# Mutating an antibody Fv against a YafQ family toxin

The target, a type II toxin-antitoxin system YafQ family toxin from Pseudomonadota: MRTIKRSSQFKTDYKRELKGSHAKTLDADLRAAITLLASDSQLPEHYREHALTRNWGAAGDIHIHPDLVLIYAKPVDKGKGHKDLQILRLERIGSHSDLKL

The starting antibody Fv: VH: EVQLQESGPSLVKPSQTLSLTCSVTGDSVSKREWSWIRKFPGNKLEYMGYIQSNGKTNYHPSLKSRISITRDTSKNQYYLQLNSVTTEDTATYYCASGDLDVWGAGTTVTVSS VL: DIVLTQSPATLSVTPGDSVSLSCRASQSLMFFIHWYQQKSHESPRLLIKYELDLESGIPSRFSGSGSGTDFTLSINSVETEDFGMYFCQQDEDELATFGGGTKLEIK

Here is the predicted structure of the unmutated complex.
Amino acid sequence: MRTIKRSSQFKTDYKRELKGSHAKTLDADLRAAITLLASDSQLPEHYREHALTRNWGAAGDIHIHPDLVLIYAKPVDKGKGHKDLQILRLERIGSHSDLKL
Amino acid sequence: EVQLQESGPSLVKPSQTLSLTCSVTGDSVSKREWSWIRKFPGNKLEYMGYIQSNGKTNYHPSLKSRISITRDTSKNQYYLQLNSVTTEDTATYYCASGDLDVWGAGTTVTVSS
Amino acid sequence: DIVLTQSPATLSVTPGDSVSLSCRASQSLMFFIHWYQQKSHESPRLLIKYELDLESGIPSRFSGSGSGTDFTLSINSVETEDFGMYFCQQDEDELATFGGGTKLEIK
């Protein structure tokens, strides 16, 4: 399982979402998504992972709900024979409007 | 394999400065976050602060006026300095990695006249 | 500040018993809670990270569970090597906080 890191912006986003329309399910929804991402498991079709090619390198996004998007990155080892300890970085969480998507 | 070892005095007088050293082997002190934690009599743990790979520090608010965490990359060590100690600073002091997955053996410091 | 309250303070058991150790948070946590063991004269050892993830080398008799503000460390069939202190720990943005601990001792 990848080591999970959170950006400072993600932590701010998360505090906002705790006061939002998804507050009651937020922690359960995030656990389910992050567990799949951190274990490199196959994602449900409704998450629809998209590779973002610019600002985040190996970044991706999933739609936990139609209006709740998780942006993440999976930086990998740079070919130095170290393959088992990898990072899942949580970058942003929010609506399309809040994330300016 | 990363290993950490604390060293320093076991007895410090009130109002003096407590100074501890953590010796790091198996990793570079400049490439990770490193922390200090203490365990009081009665088994209460307190996270005192840490130093980031870029050299920036973050301290527990109750200690901020008297704590300093520094490092020396040439010796691969990092340090705790706690000024103006009282008997309430009597504890076992641990160095640890920033994510607390690797700990030193701990060193007991008594603050007494 | 997030306060973690562990209960019971002491739990006396016989080897072979199954036990549960409680950790309650003063506000809702995501799964960013971790469990540590500290045996006599040793440093703390990470057992479980992120509520559920067993650290490498930790026996499968240890497991975590919980939700919201209530978290549990379970030990299925306690062995003599398991006696000692157990701490929960949560991550904040900058600084960790720990629970007060539960002492697991032989009956």

Binder residues are marked HC (heavy chain) or LC (light chain), and unmarked residues are the target's. Numbering runs sequentially along each chain. All structures and binding outcomes here are computed, not measured.

The site spans the target's N-terminal loop and strand (Met1 to Arg6) and a helical surface bearing Lys11, Tyr14, Asp27, Leu30, Arg31 and Ile34. At the start, CDR-L1 lies against the helical surface and strand, CDR-L2 meets Met1, Ile4 and Arg31, and CDR-L3 pairs with Lys11.

## Trial 1: LC Phe31Trp

LC Phe31, in CDR-L1, rests against Arg31 and Ile34. Is LC Phe31Trp likely to hurt the interaction?

Result: No, predicted binding stays about the same, and the starting design remains the running best. The larger ring also reaches Asp27 and Leu30, but the pose shifts and LC Met30 loses Leu30, among other changes. Gains and losses probably cancel.

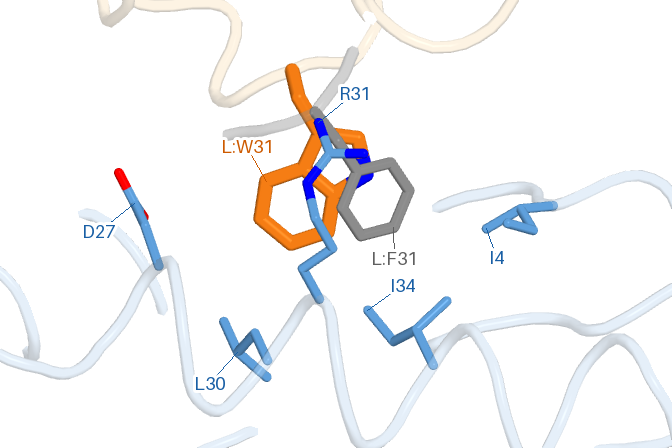
LC Phe31Trp near Asp27, Leu30, Arg31 and Ile34, with the old side chain gray, the new one orange and target residues blue. Here and below, any dashes link polar atoms that lie close in one sampled model; the text counts only contacts that most of the models share.

## Trial 2: LC Phe31Ile

Could LC Phe31Ile, replacing the same ring on Arg31 and Ile34, weaken the interaction?

Result: Yes, predicted binding drops sharply, and no reliable pose emerges. Isoleucine is hydrophobic too, but it is short and branches next to the backbone, which may keep it from lying across this surface.

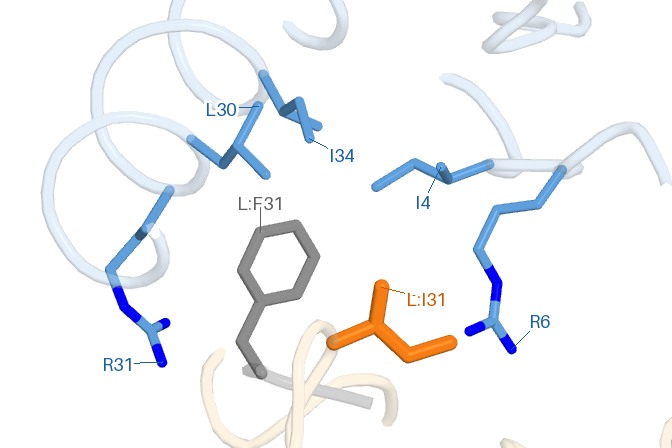
LC Phe31Ile overlaid on the earlier pose, near Leu30, Arg31 and Ile34.

## Trial 3: LC Phe32Leu

LC Phe32, also in CDR-L1, lies against Ile4 and Arg6 on the strand. If LC Phe32Leu were built, would it beat the running best?

Result: Probably not; it is predicted to fall far short, with no dependable placement. A flat ring can cover both an aliphatic side chain and an arginine, which leucine may be unable to do.

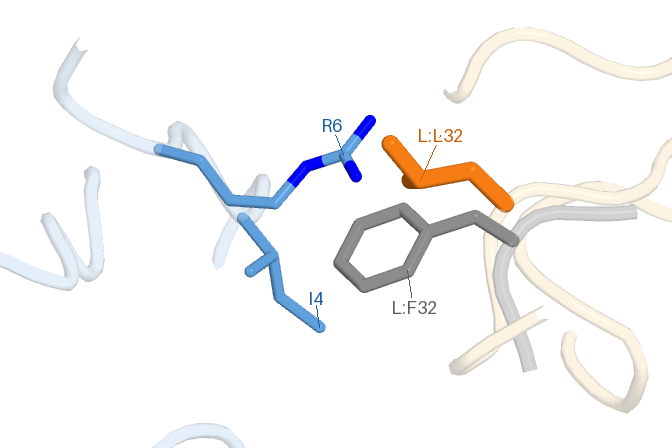
LC Phe32Leu overlaid on the earlier pose, beside Ile4 and Arg6.

## Trial 4: LC Glu92Val

LC Glu92, in CDR-L3, only grazes Lys11. How does LC Glu92Val look for binding?

Result: Very poor; modelled binding deteriorates greatly and the pose becomes uncertain. So slight a contact does not explain this. Valine may distort the loop, or the acid may matter near Arg6 and Lys11.

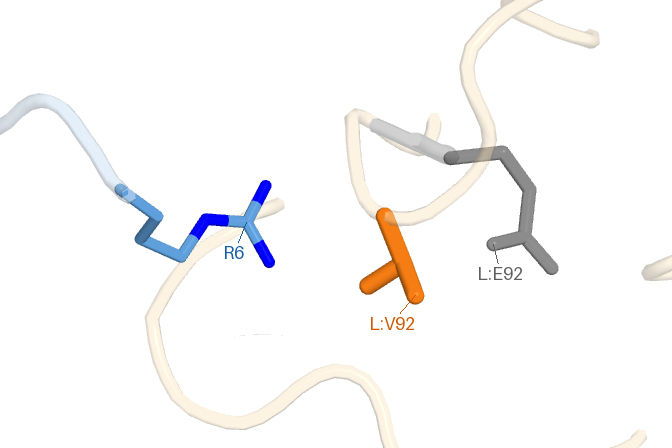
LC Glu92Val overlaid on the earlier pose, near Arg6.

## Trial 5: LC Glu51Asp

LC Glu51, in CDR-L2, forms a salt bridge with Arg31. Would LC Glu51Asp be likely to harm binding?

Result: Yes, severely, according to the prediction, which finds no trustworthy pose. Aspartate holds the same charge closer to the backbone, where it may be awkward to accommodate. This does not establish that the salt bridge itself is needed.

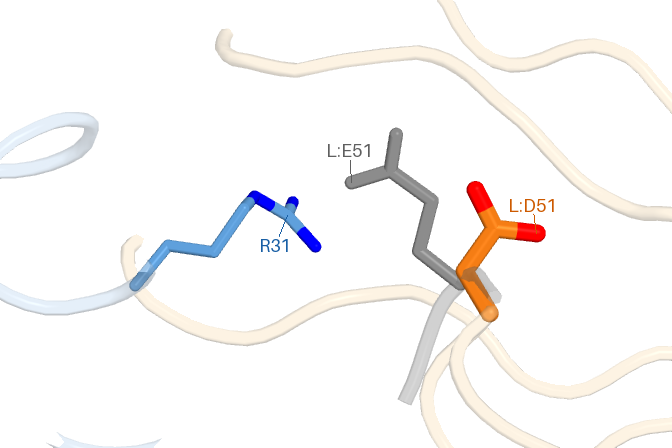
LC Glu51Asp overlaid on the earlier pose, beside Arg31.

## Trial 6: LC Asp53Phe

LC Asp53, in CDR-L2, sits against Met1. Could LC Asp53Phe weaken the interaction?

Result: Unlikely; it is predicted to strengthen it, and this becomes the running best. The ring contacts both Met1 and Thr35, although the pose shifts and LC Asp93 loses a backbone hydrogen bond to Lys11. A nonpolar face probably suits methionine and threonine's methyl group better than a carboxylate does.

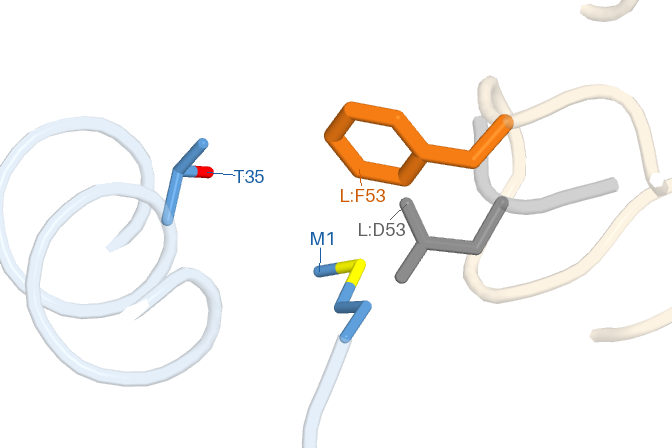
LC Asp53Phe beside Met1 and Thr35.

## Trial 7: HC Lys31Arg

HC Lys31, in CDR-H1, touches Asp84. Assuming HC Lys31Arg were built, would it outdo the running best?

Result: Probably not; the two are computed to be about even, so the mutation is set aside. Arginine touches His82 instead, and LC Met30 picks up Asp27. Trading one peripheral contact for another apparently matters little.

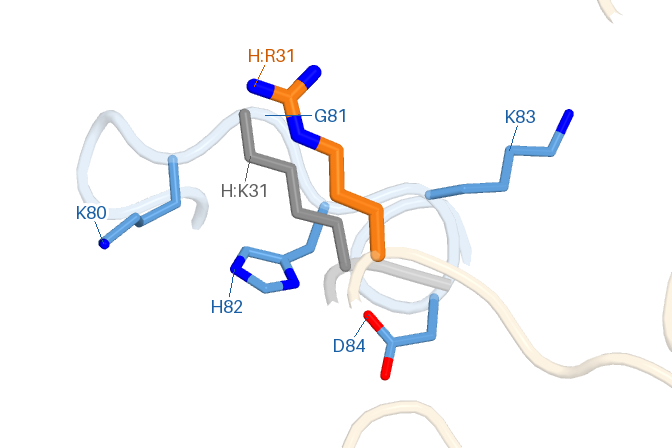
HC Lys31Arg beside the target segment from Lys80 to Asp84.

## Trial 8: HC Lys31Arg/LC Phe31Met/LC Leu52Ser

In the running best, HC Lys31 touches Asp84, LC Phe31 covers Arg31 and Ile34, and LC Leu52 in CDR-L2 leans on Arg31. How does HC Lys31Arg/LC Phe31Met/LC Leu52Ser look?

Result: Promising; predicted binding improves, and all three carry forward. HC Arg31 now forms a salt bridge with Asp77, hydrogen-bonds to the Lys83 backbone and contacts His82 and Leu85. LC Met31 keeps both of the ring's partners, while LC Ser52 just brushes Arg31. Long, unbranched methionine may follow the surface as isoleucine cannot. The arginine was neutral alone, and no single mutation can be credited.

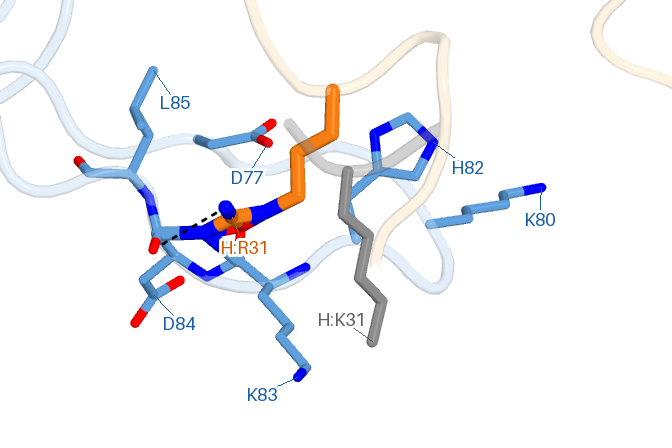
HC Lys31Arg near Asp77, His82, Lys83 and Leu85.

## Trial 9: HC Gly26Tyr/LC Tyr50Leu

HC Gly26, in CDR-H1, has no consistent partner. LC Tyr50, in CDR-L2, contacts Met1 and Ile4 and hydrogen-bonds to the Ile4 backbone. Is HC Gly26Tyr/LC Tyr50Leu likely to hurt?

Result: No, binding is expected to stay similar, and neither is kept. LC Leu50 retains the packing on Ile4 but loses Met1 and the hydrogen bond to Ile4. New backbone hydrogen bonds, from LC Leu50 to Arg31 and HC Tyr26 to His82, may compensate.

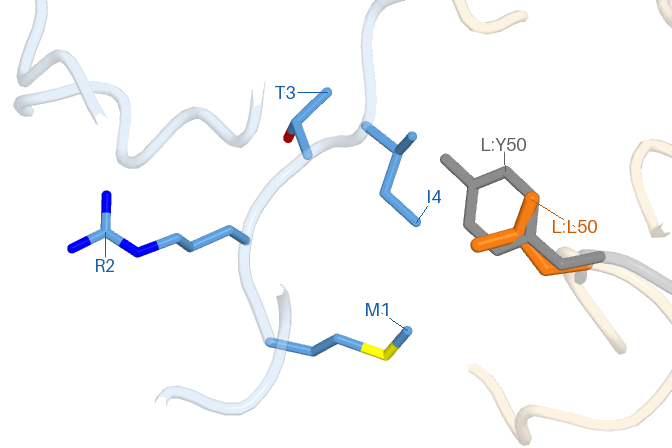
LC Tyr50Leu beside Met1, Arg2, Thr3 and Ile4.

## Trial 10: HC Glu33Tyr/LC Met30Asp/LC Ser52Trp

HC Glu33, in CDR-H1, forms a salt bridge with Lys5. LC Met30, in CDR-L1, nestles against Tyr14, Asp27 and Leu30, and LC Ser52 skims Arg31. Could HC Glu33Tyr/LC Met30Asp/LC Ser52Trp weaken binding?

Result: Yes, the predicted loss is large, with no credible pose. The lost salt bridge, an acid placed beside Leu30 and Asp27, or crowding by tryptophan could each be responsible.

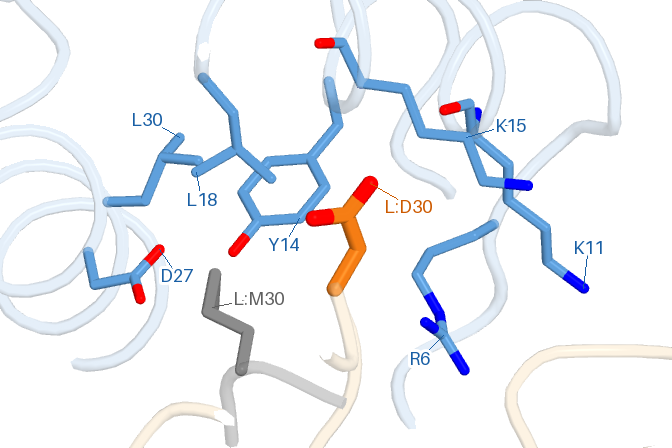
LC Met30Asp overlaid on the earlier pose, near Tyr14, Asp27 and Leu30.

## Trial 11: HC Ser30Phe/HC Arg31Thr/LC Phe32Tyr

HC Ser30, in CDR-H1, makes no lasting contact. HC Arg31 engages Asp77, His82, Lys83 and Leu85, and LC Phe32 covers Ile4 and Arg6. Would HC Ser30Phe/HC Arg31Thr/LC Phe32Tyr beat the running best?

Result: Probably not; it is modelled as far weaker. Neither HC Phe30 nor HC Thr31 holds on to the target, while LC Tyr32 keeps its packing and adds a hydrogen bond to Arg6. Losing the arginine's contacts is a plausible cause, but the three effects cannot be separated.

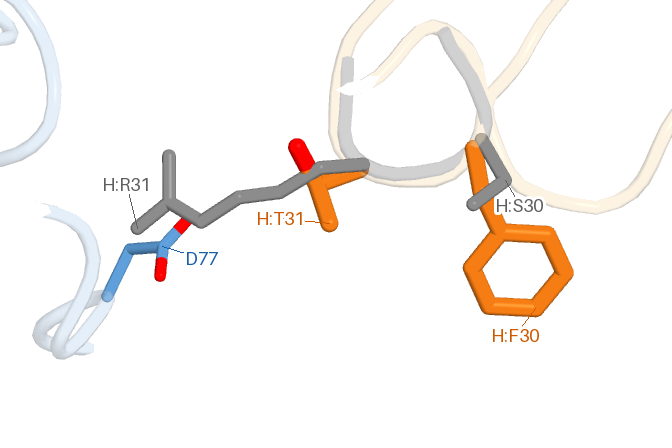
HC Ser30Phe/HC Arg31Thr near Asp77, with the old binder overlaid on the new pose.

## Trial 12: HC Arg32Gln/LC Glu51Ala

HC Arg32, in CDR-H1, touches Leu85, and LC Glu51 pairs with Arg31. How does HC Arg32Gln/LC Glu51Ala look for binding?

Result: Promising; computed binding improves, and the pair joins the running best. The contacts do not explain why: HC Gln32 has no regular partner, LC Ala51 hardly reaches Arg31, and HC Arg31 loses His82. The salt bridge at LC 51 appears dispensable here, so the earlier aspartate may have suffered from a misplaced charge.

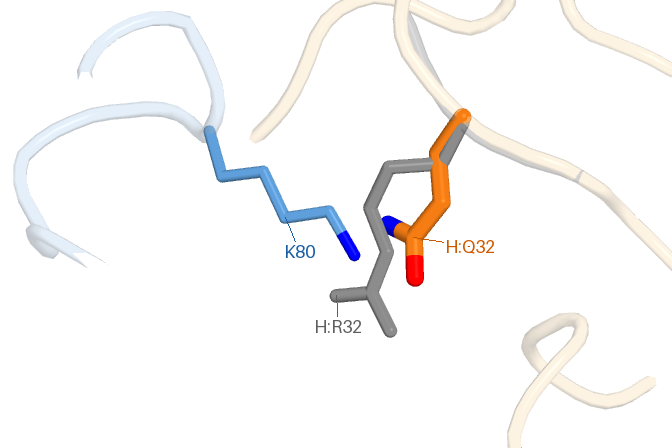
HC Arg32Gln near Lys80, with the old binder overlaid on the new pose.

## Trial 13: LC Tyr50His/LC Phe53Arg

LC Tyr50 packs against Ile4 and hydrogen-bonds to its backbone, while LC Phe53 covers Met1 and Thr35. Is LC Tyr50His/LC Phe53Arg likely to damage the interaction?

Result: Yes, predicted binding is far worse, and the pose shifts. LC His50 still meets Ile4 but lacks the hydrogen bond, and LC Arg53 only grazes Arg2, Thr3 and Ile4. Exchanging nonpolar cover for a positive charge near Arg2 may be costly, though the histidine could also contribute.

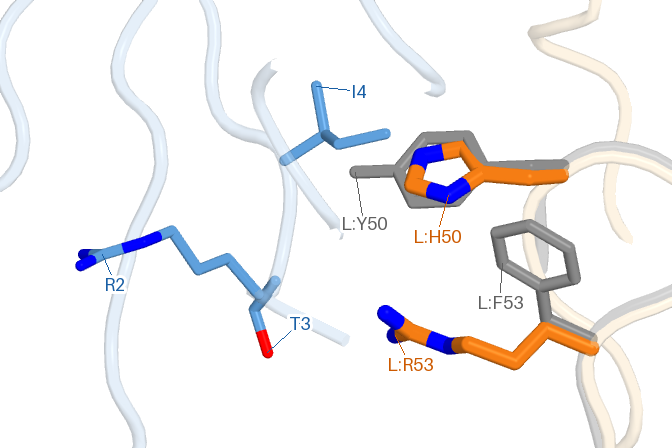
LC Tyr50His/LC Phe53Arg near Arg2, Thr3 and Ile4, with the old binder overlaid on the new pose.

## Trial 14: LC Phe32Ala

LC Phe32 still lies against Ile4 and Arg6. Could LC Phe32Ala weaken the interaction?

Result: Yes, it is predicted to weaken it greatly. Alanine loses Ile4 and scarcely reaches Arg6. The pose shifts, and new polar contacts, including a salt bridge from LC Glu92 to Arg6, do not make up the loss. As with leucine, the missing ring is the likely cause.

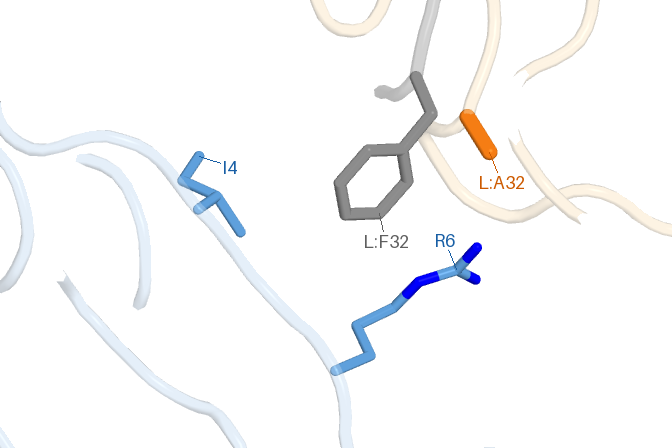
LC Phe32Ala beside Ile4 and Arg6.

## Trial 15: HC Gln32Arg

HC Gln32 makes no stable contact with the target. If the reversion HC Gln32Arg were built, would it beat the running best?

Result: Probably not; it is predicted to fall short. Arginine finds no steady partner either, but the pose shifts and LC Glu92 trades its backbone hydrogen bond to Arg6 for other polar contacts. This isolates a benefit of glutamine, probably an indirect one, such as less positive charge near Lys80.

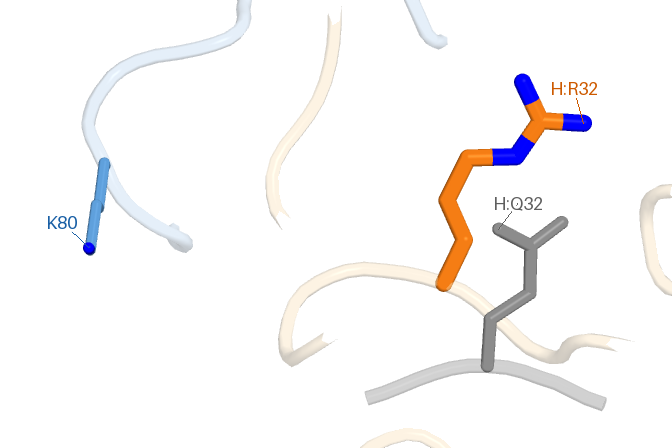
HC Gln32Arg near Lys80.

## The final design

The best design overall comes from trial 12: VH: EVQLQESGPSLVKPSQTLSLTCSVTGDSVSRQEWSWIRKFPGNKLEYMGYIQSNGKTNYHPSLKSRISITRDTSKNQYYLQLNSVTTEDTATYYCASGDLDVWGAGTTVTVSS VL: DIVLTQSPATLSVTPGDSVSLSCRASQSLMMFIHWYQQKSHESPRLLIKYASFLESGIPSRFSGSGSGTDFTLSINSVETEDFGMYFCQQDEDELATFGGGTKLEIK

It carries HC Lys31Arg/HC Arg32Gln/LC Phe31Met/LC Glu51Ala/LC Leu52Ser/LC Asp53Phe. It is predicted to bind far better than the start, through a confidently modelled interface.

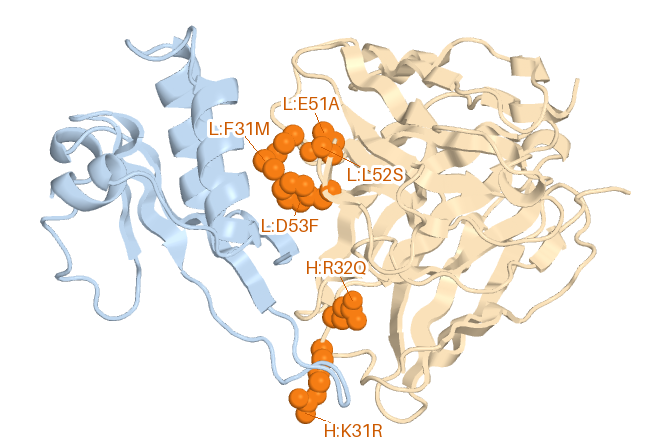
The final complex, with the target pale blue, the binder pale orange and the side chains that differ from the start as orange spheres.

## What does this target want from a binder?

The predictions favor a largely hydrophobic light-chain surface. LC Met30 covers Asp27, Leu30 and Ile34, and LC 31 needs a long or aromatic side chain over Arg31 and Ile34. Phenylalanine is favored at LC 32, against Ile4 and Arg6, and at LC 53, against Met1 and Thr35. LC Tyr50 holds Ile4, although leucine is tolerated alongside another mutation.

Polar contacts complete the interface. LC Gly66 makes a backbone hydrogen bond with Arg31, LC Asp91 and LC Glu92 do so with Arg6, and LC Glu94 forms a salt bridge with Lys11. Small side chains are accepted at LC 51 and LC 52, and glutamine is preferred to arginine at HC 32.

The predictions argue against isoleucine at LC 31, leucine or alanine at LC 32, aspartate at LC 51 and valine at LC 92. Charges at LC 30 or LC 53 also look unfavorable, though part of that evidence comes from combined mutations.